User: What surface does this nanobody cover on its target, a CxxH/CxxC protein from Bacillales?

Target: MAVFRCDCGKGLSNSRCPNDIELILFTDYEWDSIQEKVHEGADIYDFEPKYDVWRCPECARIYVFKGVSLLYQYKLEK

Starting nanobody: EVQLLESGGGEVQPGGSLRLSCAASGFTFSDVAMSWYRQAPGKQREWVSEILSSGSTYYAESVKGRFTISRDNAKNTLYLQMSSLRAEDTAVYYCAKEVLEGVMYYVDHWGQGTLVTVKP

Predicted complex (target, then binder):
């Protein structure tokens, strides 16, 4: 269980399973490959995204992590 | 040795108030972030609130405006003032010591918990 503080002041927690914070993100190529392997008998839970992606439900910022390091932050622009 | 000892739990009516305390020892209390978690029967433990060493506070949406986290660094004590209590707040409440790894806070020690029951 981990907590990340959004720049808008909201604490983001993955302590619930499921939760409304974590996004499961694959490229279309990755997803196509996963579907073929699952059709052949692989367990879908053996496939993890390359990066952890979190979305703040308050301000819609998106954070991309690799382990405990923040790689990218995206802020909603109008 | 790090020790966290919660107190103040009990039974309350809906709309009531309770104040939880957590006595801390075995570390420099003023240097660390502290948090409250809770676990309802049959559910996973969930984050409730956090207070940094700076005094900045953060809350889960479900308790924002009803709960107030605070700390007294002179007494090495963490508090949670709970008001406008609801049946869904019924849980065992845990005091937690946090560590920062990269940009993420993790719990490295838990208290034993204190039971809060909000009667239907």
């Amino acid at each position: 269980m981990a907590v990340f503080r959004c720049d808008c002041g909201k604490g983001l927690s993955n302590s619930r399973c499921p939760n409304d914070i974590e996004l499961i993100l694959f490229t279309d190529y990755e997803w196509d490959s996963i579907q073929e392997k699952v059709h052949e008998g692989a367990d879908i839970y053996d496939f993890e995204p390359k990066y952890d992606v979190w979305r703040c439900p308050e301000c819609a910022r998106i954070y991309v992590f690799k382990g405990v390091s923040l790689l990218y932050q995206y802020k909603l622009e109008k | 040795e790090v020790q966290l000892l919660e107190s103040g739990g009990g039974e309350v009516q809906p709309g009531g108030s309770l104040r939880l305390s957590c006595a801390a020892s075995g570390f420099t209390f003023s240097d660390v972030a502290m948090s409250w978690y809770r676990q309802a029967p049959g559910k996973q433990r969930e984050w409730v609130s956090e207070i940094l060493s700076s005094g900045s506070t953060y809350y889960a949406e479900s308790v924002k405006g009803r709960f107030t986290i605070s700390r007294d660094n002179a007494k090495n004590t963490l508090y949670l003032q709970m008001s406008s209590l609801r049946a869904e707040d019924t849980a065992v409440y845990y005091c937690a010591k946090e560590v920062l790894e990269g940009v993420m806070y993790y719990v490295d020690h838990w208290g034993q918990g204190t039971l809060v029951t909000v009667k239907p």

Advisor: It covers the target's N-terminal stretch, including V3, R5 and G11, and a hydrophobic patch formed by F4, W54, F65, V68 and L70. The binder's CDR3 loop lies on that patch, CDR2 faces R5, and the framework reaches M1, K10 and the loop around R16. Numbering runs sequentially along each chain, without an antibody scheme. All structures and binding effects here are computed, not measured.

User: What consequence does Y105L in the binder have for binding?

Advisor: Predicted binding becomes weaker. Y105 in CDR3 pairs its backbone with target V3, and both rests against and hydrogen-bonds to target R5. Leucine lacks the ring and hydroxyl, which may matter, but the variant has no reliable pose to inspect.

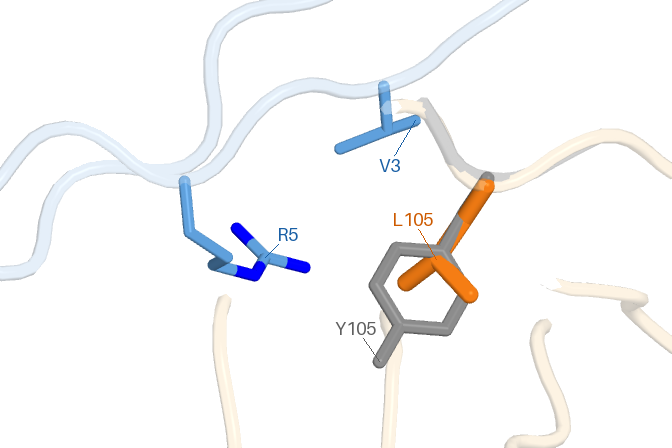
Y105L near target V3 and R5, with the old side chain gray, the new one orange and target residues blue. The close-ups each come from a single predicted structure, whose polar contacts are dashed; the text follows the consensus of the predictions, so the two can differ.

User: Is the Y106K variant a stronger binder?

Advisor: No, it's predicted to be weaker. This CDR3 tyrosine lies against target M1, A2 and V68. The variant's placement is uncertain, but a charged lysine plausibly suits those nonpolar neighbours poorly.

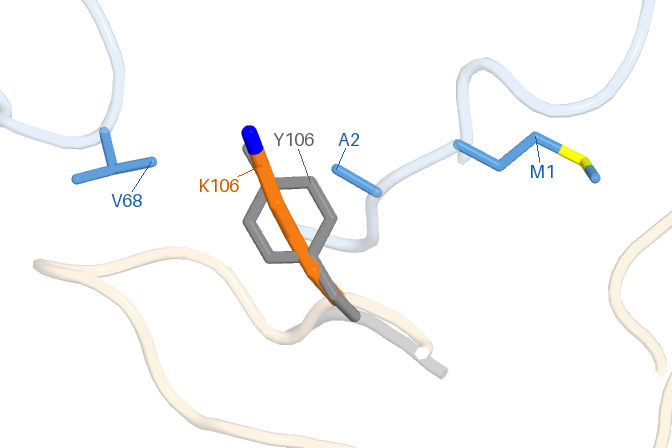
Y106K near target M1, A2 and V68.

User: Predict the direction in which E101Y with M104T shifts affinity.

Advisor: Downward; predicted affinity drops. In CDR3, E101 touches target V68, while M104 nestles among A2, F4, W54, F65 and V68. Small, polar threonine may cover that patch badly, though no dependable pose emerges and neither mutation is isolated.

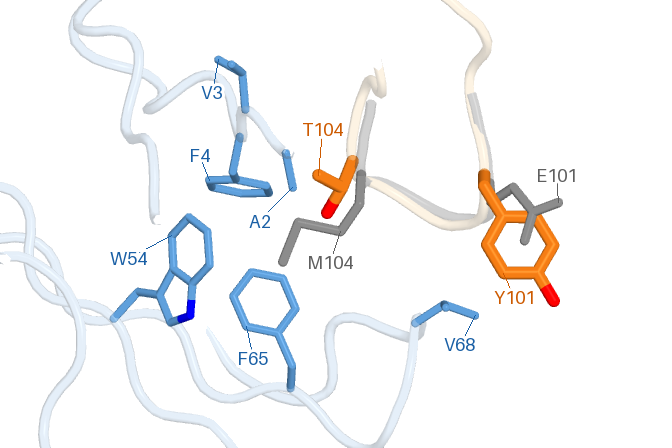
E101Y and M104T with target A2, F4, W54, F65 and V68.

User: Does G102P leave affinity intact?

Advisor: No, computed affinity drops. G102 in CDR3 only grazes target V68. Proline restricts the backbone and may distort the loop, although the variant cannot be placed well enough to tell.

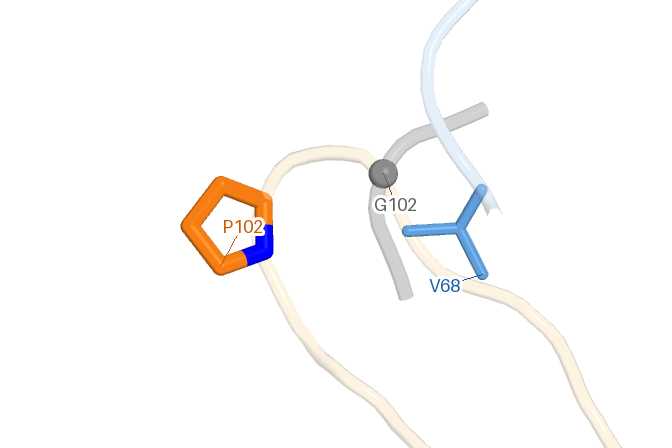
G102P, laid onto the earlier design's pose, beside target V68.

User: Is L52K a stronger binder than the running best, or a weaker one?

Advisor: A weaker one, as modelled, so the starting design remains the running best. L52 in CDR2 leans on target R5. The new pose is unresolved, but lysine could repel that arginine.

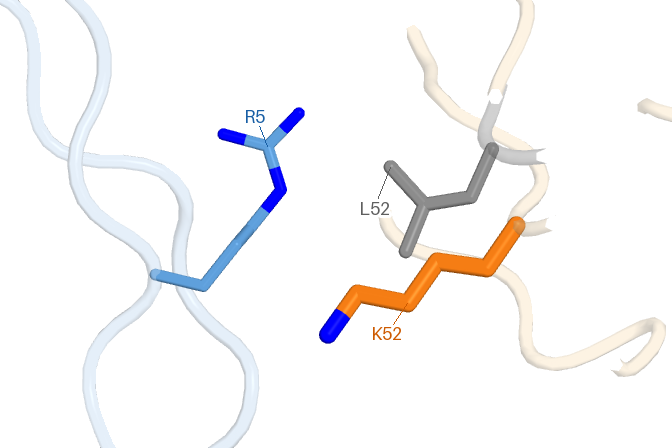
L52K beside target R5.

User: What does Y58T do to binding?

Advisor: Predicted binding becomes far stronger, making this the running best. Y58 in CDR2 contacts target R5, G9 and G11; threonine keeps R5 and G11. Binder S56 gains hydrogen bonds to R5, including through its backbone, while binder Y105 stops resting against it. The smaller residue seems to let the arginine settle against CDR2.

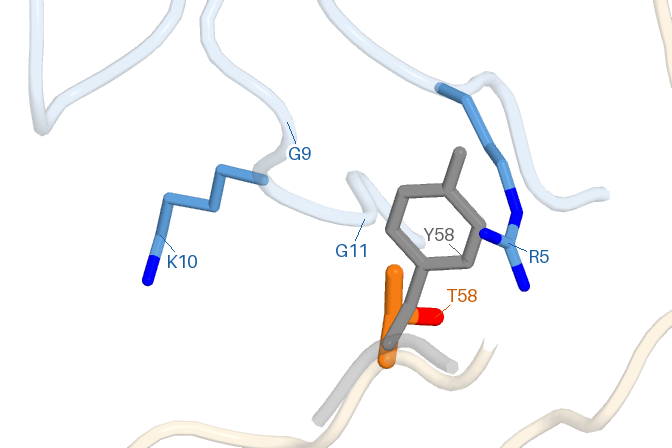
Y58T with target R5, G9, K10 and G11.

User: Does adding M104F make a stronger binder?

Advisor: No, a far weaker one in the prediction, so methionine stays. Phenylalanine is chemically suited to the patch around target F4, W54 and F65, but is bulkier and stiffer. Without a trustworthy pose, contacts cannot explain the loss.

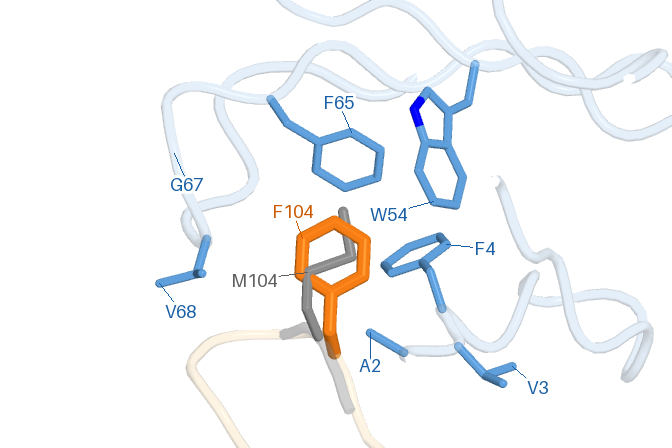
M104F among target A2, F4, W54, F65 and V68.

User: Which way does V103H shift affinity?

Advisor: Downward, by the prediction. V103 in CDR3 sits against target F4, F65 and L70 and pairs its backbone with V68. Histidine keeps F4 and L70 but loses F65 and the backbone bond, while framework Y37 picks up target S15. A compact nonpolar residue apparently seats the loop better.

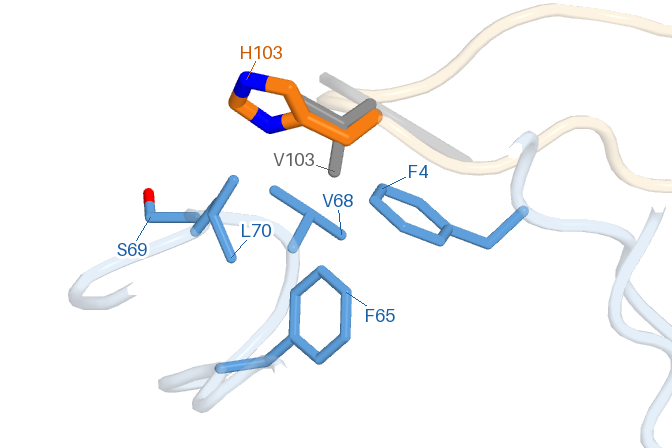
V103H with target F4, F65, V68 and L70.

User: Does affinity stay intact with S56N?

Advisor: No, modelled affinity drops sharply. The CDR2 serine hydrogen-bonds to target R5, whereas asparagine hardly meets it. Both are polar, so the site probably depends on serine's size and geometry.

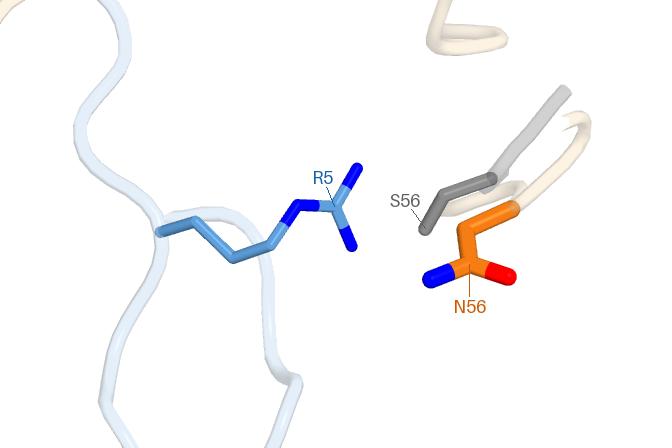
S56N beside target R5.

User: Which better describes E50Q: stronger than the running best, or weaker?

Advisor: Stronger, as predicted, and it joins Y58T in the running best. This CDR2 position trades a salt bridge to target R5 for a hydrogen bond, and binder Y105 gains packing against target V3. One possible reason is that a neutral amide costs less to pull out of water than a carboxylate.

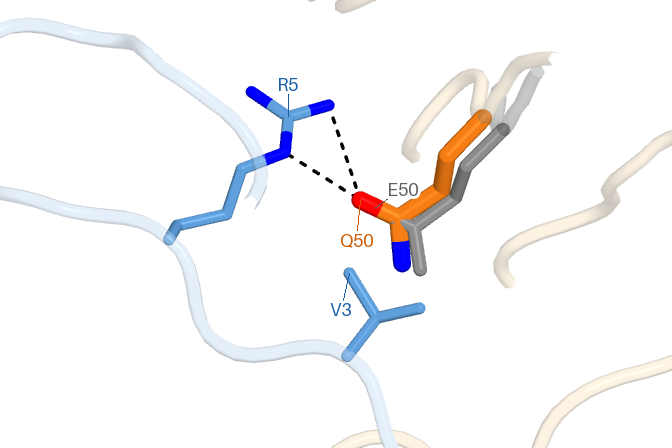
E50Q with target V3 and R5.

User: What consequence do Y105V and Y106V have together?

Advisor: Computed binding becomes far weaker. The tyrosines cover target V3 and, next to it, M1, A2 and V68. Valines may be too short to do so, but the pose is uncertain and the loss cannot be divided between the mutations.

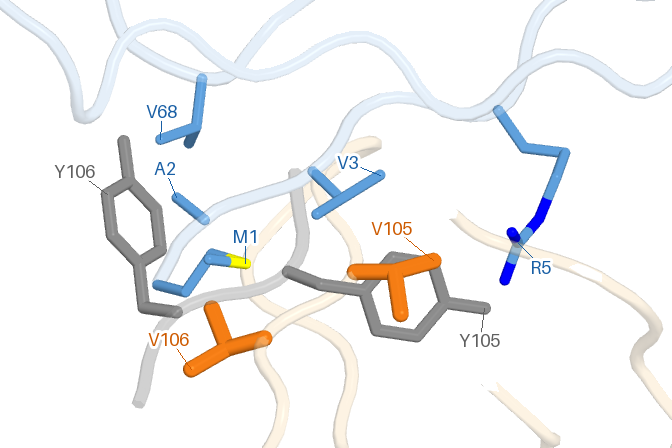
Y105V and Y106V with target M1, A2, V3, R5 and V68.

User: Is the variant with S54D and M104F a stronger binder?

Advisor: Yes, it's predicted to be stronger, and both mutations enter the running best. F104 meets the same target residues as methionine: A2, F4, W54, F65 and V68. Position 54 in CDR2 has no lasting target contact before or after, and binder Y105 loses its packing against V3.

The contacts don't explain why M104F fares differently in this round. Both Q50 and D54 are absent from the earlier variant, so either could matter, and neither new mutation earns the credit alone.

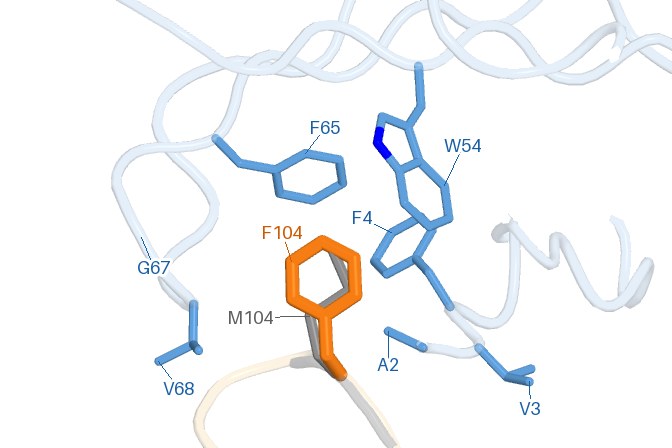
M104F with target A2, F4, W54, F65 and V68.

User: Predict how the reversal T58Y shifts affinity.

Advisor: Steeply downward, in the model. T58 touches target R5 and G11 and by now hydrogen-bonds to the G11 backbone. Tyrosine contacts R5 and G9 and makes its own hydrogen bond to R5, but binder Q50 and S56 lose theirs. This supports the idea that the ring obstructs a better arrangement around the arginine.

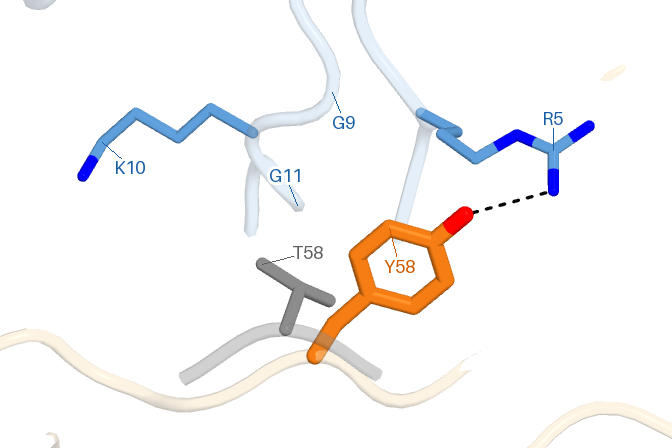
T58Y with target R5, G9, K10 and G11.

User: Does F104I leave affinity intact?

Advisor: No, expected affinity drops. Isoleucine retains target F4, F65 and V68 but loses A2 and W54, although binder Y105 regains packing against V3. Reach across the patch seems to matter alongside hydrophobicity.

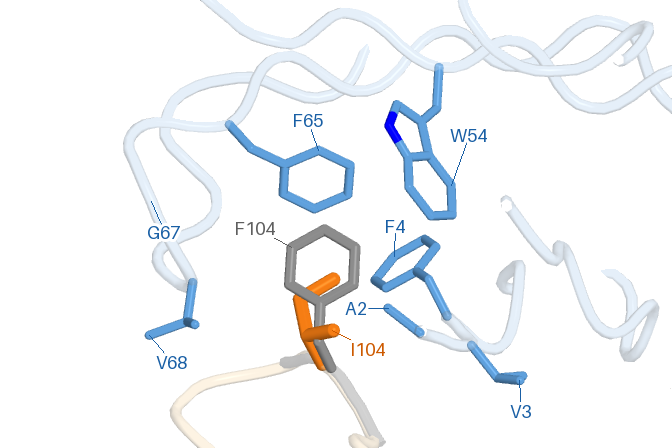
F104I among target A2, F4, W54, F65 and V68.

User: Is I51L stronger than the running best, or weaker?

Advisor: Neither; predicted binding is about equivalent, and isoleucine stays. I51 in CDR2 only brushes target R5, and leucine makes no consistent contact. Framework Q44 gains contacts with target R16 and C17, without evident benefit.

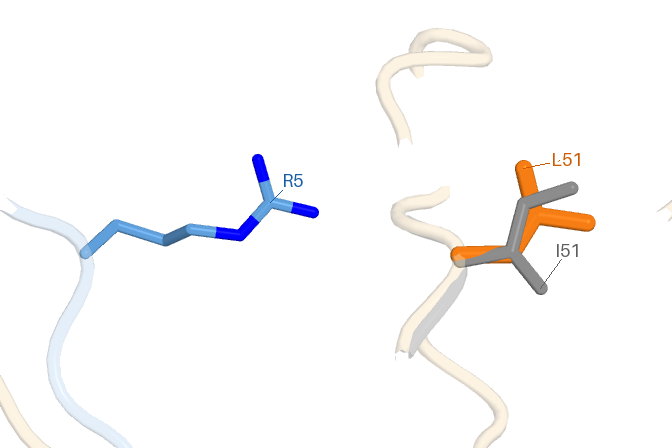
I51L near target R5.

User: What do E101Y and Y105W together do to binding?

Advisor: Predicted binding is essentially unchanged, so neither is kept. Y101 rests on target V68, which glutamate only skims in the running best. W105 preserves the backbone bond to target V3 and adds packing there. Another aromatic residue seems tolerated at 105, at least in this pair, but extra contact brings no clear gain.

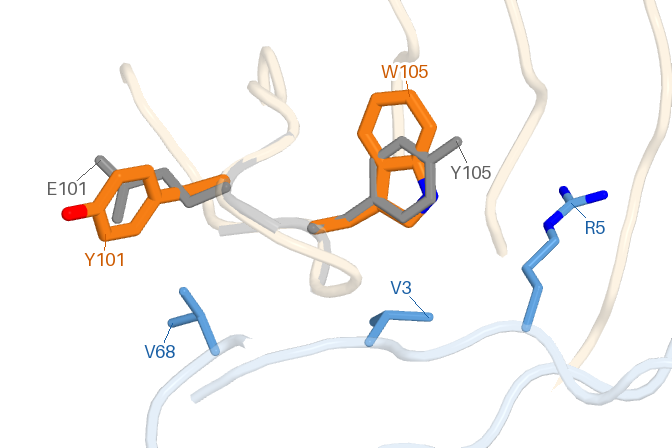
E101Y and Y105W with target V3, R5 and V68.

User: Which design is best overall?

Advisor: The one carrying E50Q, S54D, Y58T and M104F. It is predicted to bind far better than the start, with a confidently modelled interface.

Its sequence: EVQLLESGGGEVQPGGSLRLSCAASGFTFSDVAMSWYRQAPGKQREWVSQILSDGSTTYAESVKGRFTISRDNAKNTLYLQMSSLRAEDTAVYYCAKEVLEGVFYYVDHWGQGTLVTVKP

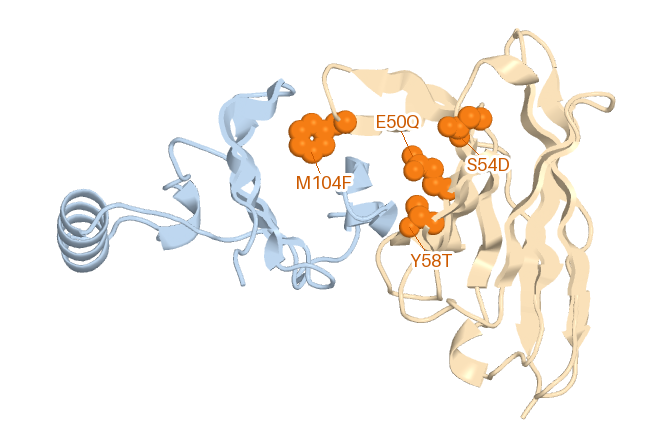
The whole final complex, with the target pale blue, the binder pale orange and side chains that differ from the start as orange spheres.

User: What does this target want from a binder?

Advisor: Around target R5, the predictions favor room and well-placed hydrogen bonds: glutamine at binder position 50, serine at 56 and threonine at 58, with leucine alongside at 52. On the hydrophobic patch they favor compact valine at 103 and a large nonpolar residue at 104, where phenylalanine succeeds in the company of Q50 and D54 but fails without them. Aromatic residues suit 105 and 106, with the backbone of 105 paired to target V3. Framework Y37, E46, W47, E61 and W110 also meet the target, though no round tests them.

The predictions argue against lysine at 52 or 106, asparagine at 56, tyrosine at 58, proline at 102, histidine at 103, isoleucine at 104, and replacing the CDR3 tyrosines with smaller aliphatic residues.